Sequence variants of a minibinder against a TIGR00725 family protein

The target was a TIGR00725 family protein with the sequence: MRVSVIGGSSVPAETAAVAEELGERLANRGHTVVCGGLGGVMAAVCRGAANAGGETIGVLPTGRCEDANPHVTTPIATGMGHARNALVVMNGDAAIAVDGSHGTLSEIGMALAHGRAVAGLDTHDIEGVEAVASPARAIDHVENAV

The starting binder had the sequence: SVKEEIAQKLEDAQKASGGDLKKIKDGFLKVFSEYPSAEYLSDPLEALVEVAEKSNLPDNLVVDIVIEYMKQ

Every structure and every effect on binding reported here was computed, and none was measured in an experiment.

In the first step, the binder was altered by S42F in helix 3, and its predicted grip on the target stayed about the same. Serine had rested against target H82 and A83, and phenylalanine kept these contacts while also reaching target A86. The added nonpolar contact brought no evident advantage, so the starting design remained the parent sequence, meaning the best design so far and the basis for the next edit.

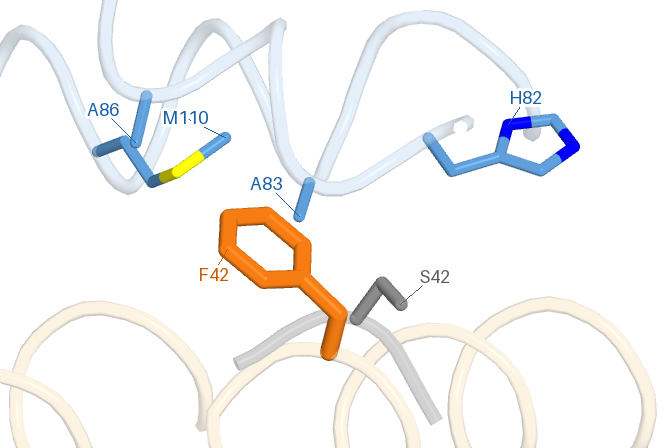
S42F is shown near target H82, A83, A86 and M110, with the old side chain in gray, the new one in orange and target residues in blue. Each close-up shows one of several predicted models, with close polar atoms joined by dashes; the text goes by what most predictions agree on, which may be fewer bonds.

Predicted binding with N60L, in binder helix 4, worsened. Asparagine had hydrogen-bonded to the backbone of D125 and E127 in a target loop and touched I126 between them. Leucine is similar in size but has no polar group to make such bonds, which may explain the decline, although the variant could not be placed reliably on the target. The edit was dropped.

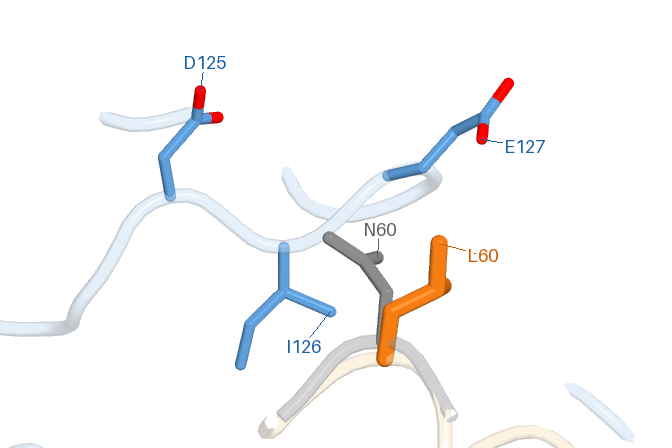
N60L is shown beside target D125, I126 and E127.

The computed verdict on N60Q was improved binding. Glutamine kept the hydrogen bond to the backbone of target E127, while the bond to D125 and the contact with I126 were absent from this model. The contacts alone did not explain the gain, though the longer side chain may have presented its amide to the loop at a better angle. N60Q entered the parent sequence.

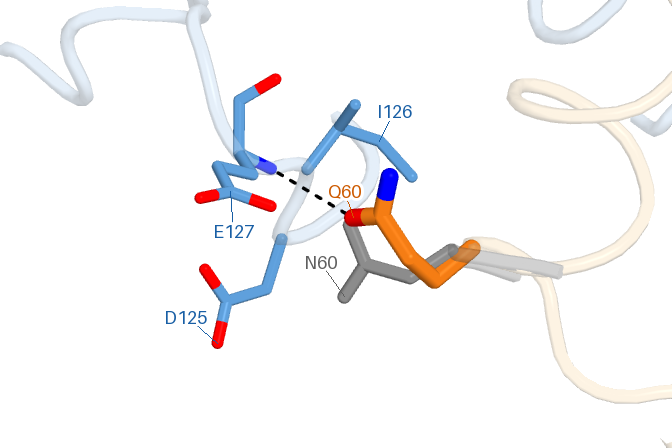
N60Q is shown at the target loop containing D125, I126 and E127.

Applied to this binder, V49A in helix 3 was predicted to be detrimental to binding. Valine had lain against target H102, whereas alanine made no lasting contact with the target, and binder E53 also lost its contact with H102. Removing two methyl groups probably left this histidine less well covered. V49 was retained.

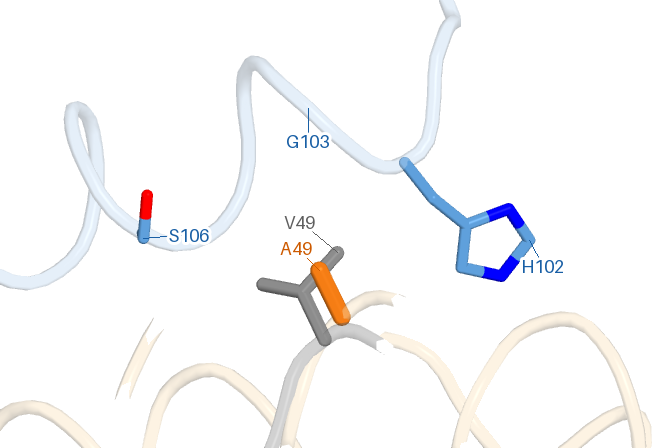
V49A is shown near target H102, G103 and S106.

Modelled binding to the target under D59P, in binder helix 4, was improved. Aspartate had touched target L105 and H124 and formed a hydrogen bond with H124. Proline gave up the bond but stayed in contact with both residues. Its nonpolar ring may have suited the leucine better than a carboxylate did, and proline is often well accommodated near the start of a helix. D59P was carried forward with N60Q.

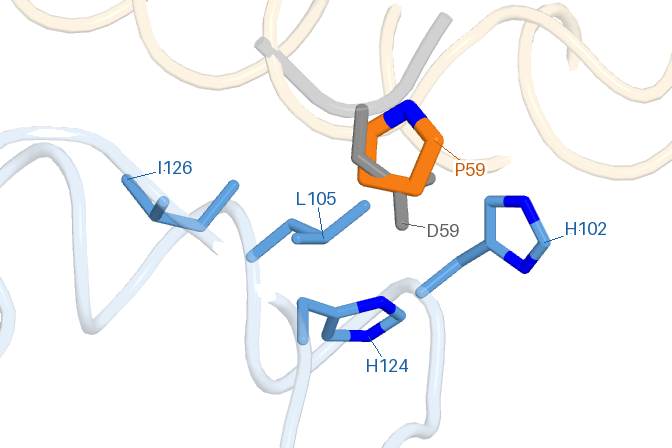
D59P is shown with target H102, L105, H124 and I126.

With Q60R, the binder was predicted to rank far below the parent sequence. In the parent model, glutamine lay against target E127 and bonded to its backbone. Arginine turned instead to target D125, making a backbone hydrogen bond and a salt bridge. Elsewhere, the backbone of binder L57 gained a bond to target H102 and binder V66 met target S106, but binder V49 lost H102. The new charge pair apparently did not compensate for leaving E127 and disturbing the rest of the interface, and Q60 was kept.

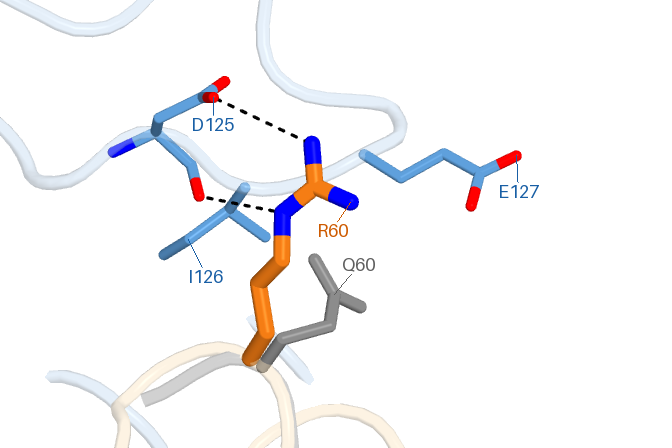
Q60R is shown alongside target D125, I126 and E127.

The binder was next altered by A52F+V62L, and its predicted grip on the target tightened. In helix 3, alanine had only grazed target H102, whereas phenylalanine settled against it. In helix 4, valine had contacted target L105, and the longer leucine extended to H102 and S106 as well. Binder V66 also gained contacts with target S106 and M110. The larger nonpolar side chains probably filled space along this target helix, but neither edit was tested alone, so the gain belonged to the pair. Both joined the parent sequence.

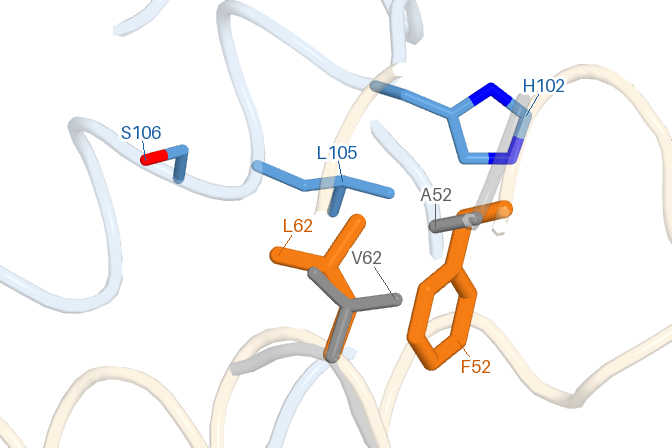
A52F+V62L is shown around target H102, L105 and S106.

Predicted binding with L45K+Q60W worsened sharply. Binder L45, in helix 3, had made only glancing contact with target H82, S106 and M110, while Q60 had lain against target I126 and E127 and bonded to the E127 backbone. The variant had no dependable placement, so its contacts were unknown. A charge near the target methionine and a bulky indole in place of the amide were both plausible causes. Neither edit was kept.

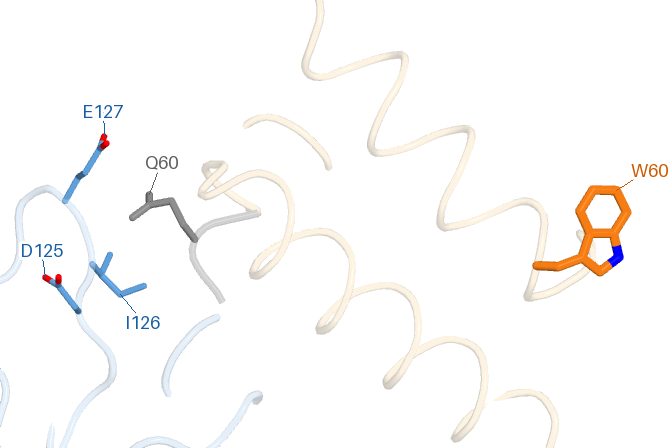
Q60W is shown near target D125, I126 and E127, with the variant superimposed on the pose of the parent sequence.

The computed verdict on L62H was reduced binding. Histidine still touched target H102 and L105 but no longer reached S106. Binder V66 also lost S106, and binder V49 lost target G103. A flat, polar ring probably filled this space less well than leucine did, and L62 stayed.

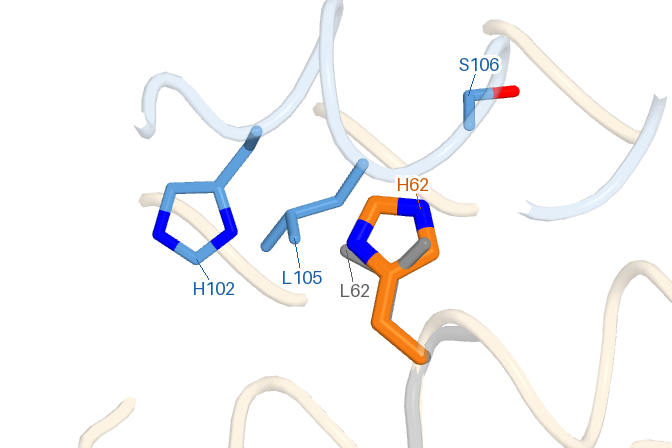
L62H is shown facing target H102, L105 and S106.

Applied to the same parent sequence, S42H+V63N was predicted to be strongly detrimental to binding. In this parent, binder S42 hydrogen-bonded to the backbone of target M80, H82 and A83, which it had not done in the starting model. Histidine stayed against H82 and A83 but lost those bonds. In helix 4, asparagine kept the contacts of V63 with target L105 and I126 and added a bond to the backbone of target G109. Binder L41, P59 and V66 lost contact with target A83, L105 and S106, respectively. Either the lost serine bonds or a polar amide between nonpolar side chains could have been responsible, and the pair was discarded.

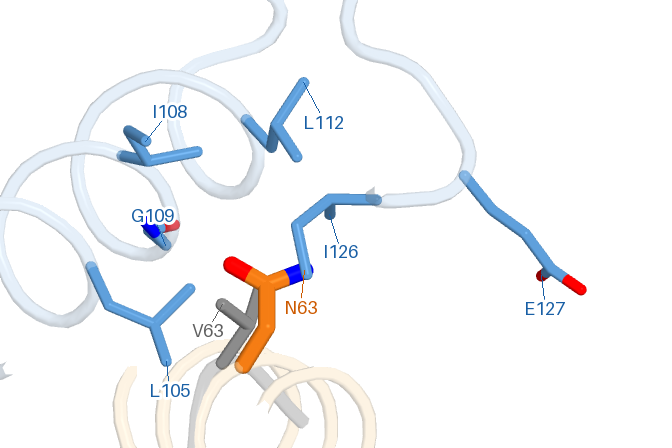
V63N is shown among target L105, I108, G109, L112, I126 and E127.

Modelled binding under E53N+I67M was essentially preserved. In binder helix 3, glutamate had leaned on target H102, and asparagine hydrogen-bonded to it instead. In helix 4, methionine covered target G109 and L112 as isoleucine had. Each position seemed to accept a related side chain, although opposing effects could have cancelled. The parent sequence was unchanged.

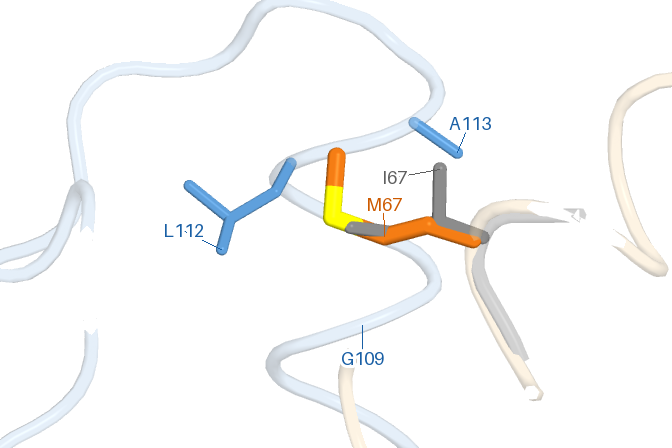
I67M is shown near target G109, L112 and A113.

With V63W, the binder was expected to rank far below the parent sequence. Valine had fitted against target L105 and I126, where a target helix and loop came together. No trustworthy arrangement of the complex emerged for tryptophan. Its ring system was probably too large for the site, despite being largely nonpolar, and V63 was retained.

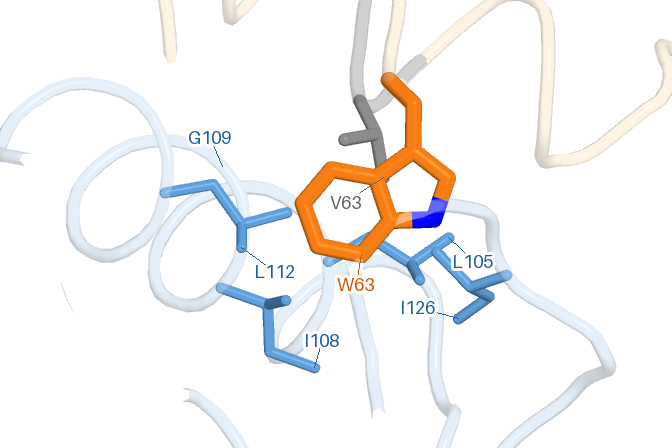
V63W is shown with target L105, I108, G109, L112 and I126.

The binder was then altered by V49L+Q60N, which greatly loosened its predicted grip. Leucine touched target H102 and G103 as valine had, and binder E53 gained a hydrogen bond to H102. Asparagine at position 60 resumed its original bonds to the backbone of target D125 and E127 and still touched I126, but it lacked the close packing of glutamine against E127. Extra hydrogen bonds thus did not ensure a better design. This step alone could not divide the loss between the edits, and neither was kept.

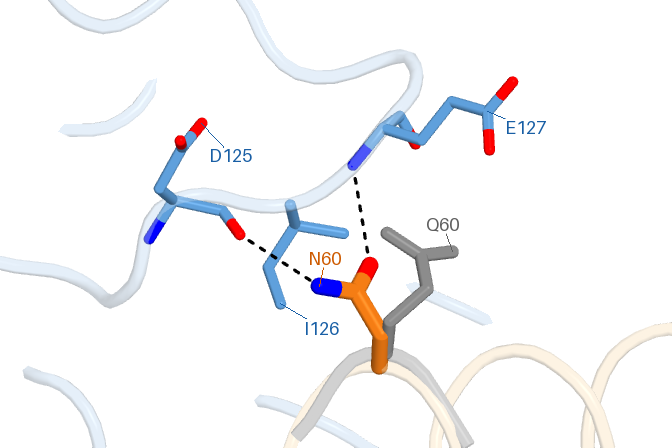
Q60N is shown next to target D125, I126 and E127.

Predicted binding with V49L alone worsened. Leucine again contacted target H102 and G103, and binder E53 again bonded to H102, so the contacts did not account for the decline. Together with V49A, the result suggested a site closely matched to the size and shape of valine. The loss was smaller than with V49L+Q60N, implying that the return to asparagine had carried its own cost. V49 remained in place.

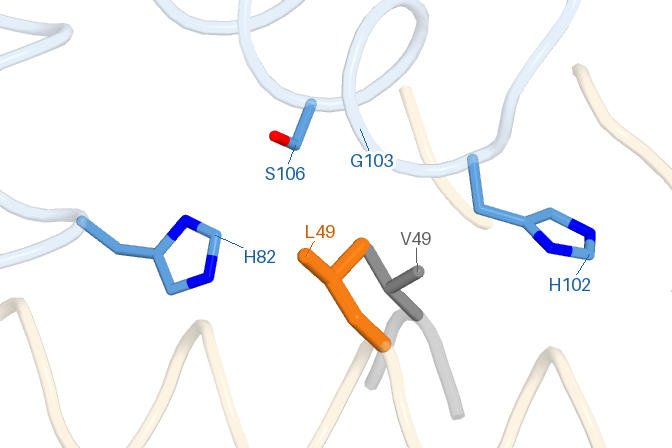
V49L is shown near target H82, H102, G103 and S106.

The computed verdict on S42L+E46P, both in binder helix 3, was greatly reduced binding. Leucine lost the bonds of serine to the target backbone and found no persistent contact, while proline touched target H82 as glutamate had. Binder Y40 gained target A86, but binder L41 lost A83 and binder M70 lost M110. The missing hydroxyl may have mattered, as may distortion of the helix by proline. Both edits were rejected.

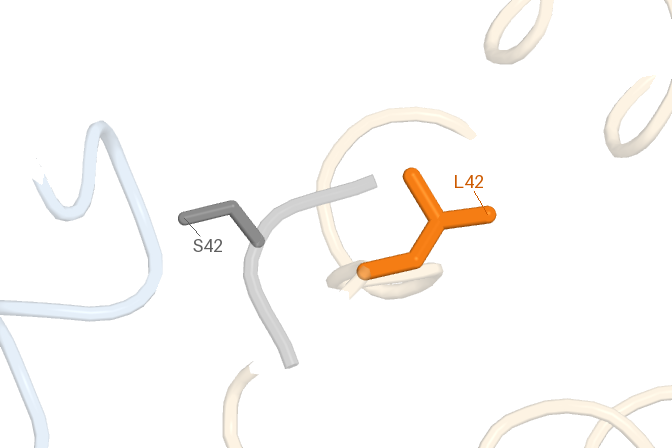
S42L is shown with the parent binder superimposed on the new pose and no target residue close enough to be drawn.

Applied to this binder, K22E+Y69H was predicted to be roughly neutral for binding. Neither position 22 in helix 2 nor position 69 in helix 4 engaged the target consistently before or after the change, which probably explained why even a charge reversal had little effect. Binder L41 lost its contact with target A83 at no evident cost. The edits were not carried forward.

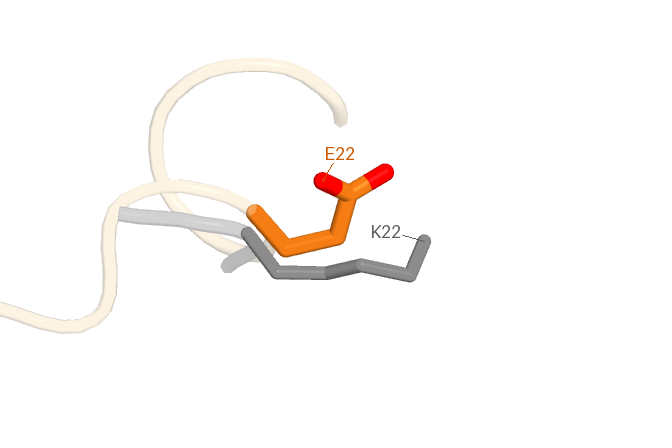
K22E is shown with no target residue near enough to appear.

Modelled binding under S42V was impaired. Valine preserved the contacts with target H82 and A83 but, lacking a hydroxyl, could not bond to the backbone of M80, H82 and A83. This single edit pointed to those bonds as the useful contribution of serine. The neutral result for S42F was compatible with that reading, because it came from the starting design, where the bonds were absent. S42 was retained.

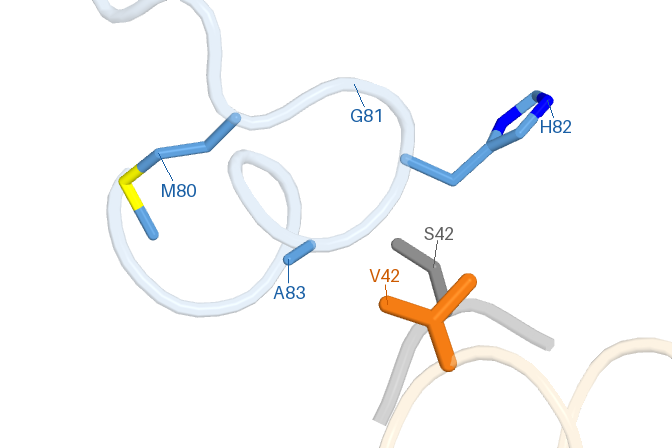
S42V is shown beside target M80, G81, H82 and A83.

With V49F+I67L, the binder was predicted to rank far below the parent sequence. Phenylalanine left target H102 and G103, the partners of valine, for target H82 and S106. Leucine at binder position 67 kept target L112 but exchanged G109 for A113, and binder V63 gained a contact with target I108. The redirected ring was consistent with limited room at position 49, but a contribution from I67L could not be excluded. The pair was not adopted.

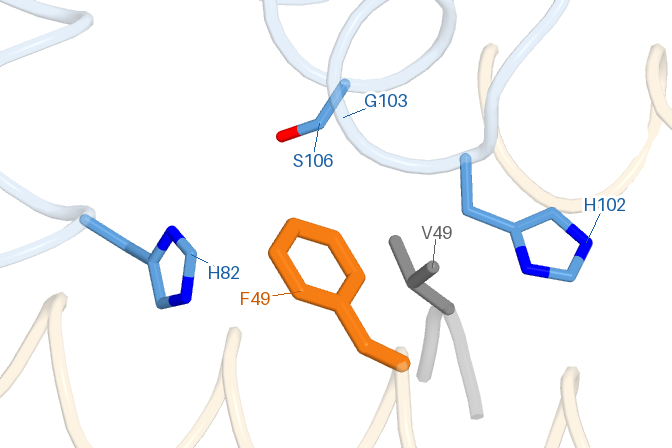
V49F is shown with target H82, H102, G103 and S106.

The best design overall carried A52F+D59P+N60Q+V62L. It was predicted to bind far better than the starting design, and its interface was modelled with confidence. Its sequence was: SVKEEIAQKLEDAQKASGGDLKKIKDGFLKVFSEYPSAEYLSDPLEALVEVFEKSNLPPQLLVDIVIEYMKQ

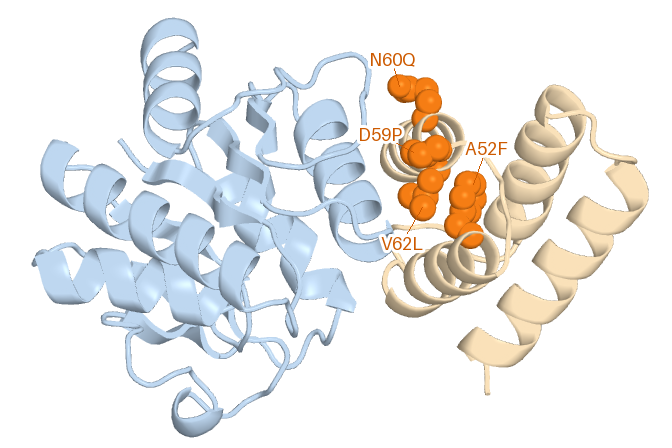
The whole final complex is shown with the target in pale blue, the binder in pale orange and the side chains of A52F+D59P+N60Q+V62L as orange spheres.

Overall, the predictions favored a closely fitted nonpolar surface on binder helices 3 and 4, laid along the target helix from H102 to A113. Binder V49, F52 and L62 gathered around target H102, with F52 and L62 supported as a pair. Binder P59 and V63 bridged target L105 and the loop residues H124 and I126, and binder V66, I67 and M70 continued the surface over target S106, G109, M110, L112 and A113. Valine was the best residue tried at positions 49 and 63, proline was preferred to aspartate at 59, and leucine was preferred to histidine at 62.

On either side of this surface, the predictions favored an uncharged polar side chain bonded to the target backbone: binder S42 at target M80, H82 and A83, and binder Q60 at target E127. They disfavored replacing the serine once its bonds had formed, placing a shorter, nonpolar or positively charged side chain at position 60, shrinking or enlarging V49, and putting a bulky ring at position 63. New hydrogen bonds or a salt bridge did not by themselves improve predicted binding, which appeared to depend more on matching the size and polarity of each side chain to its site.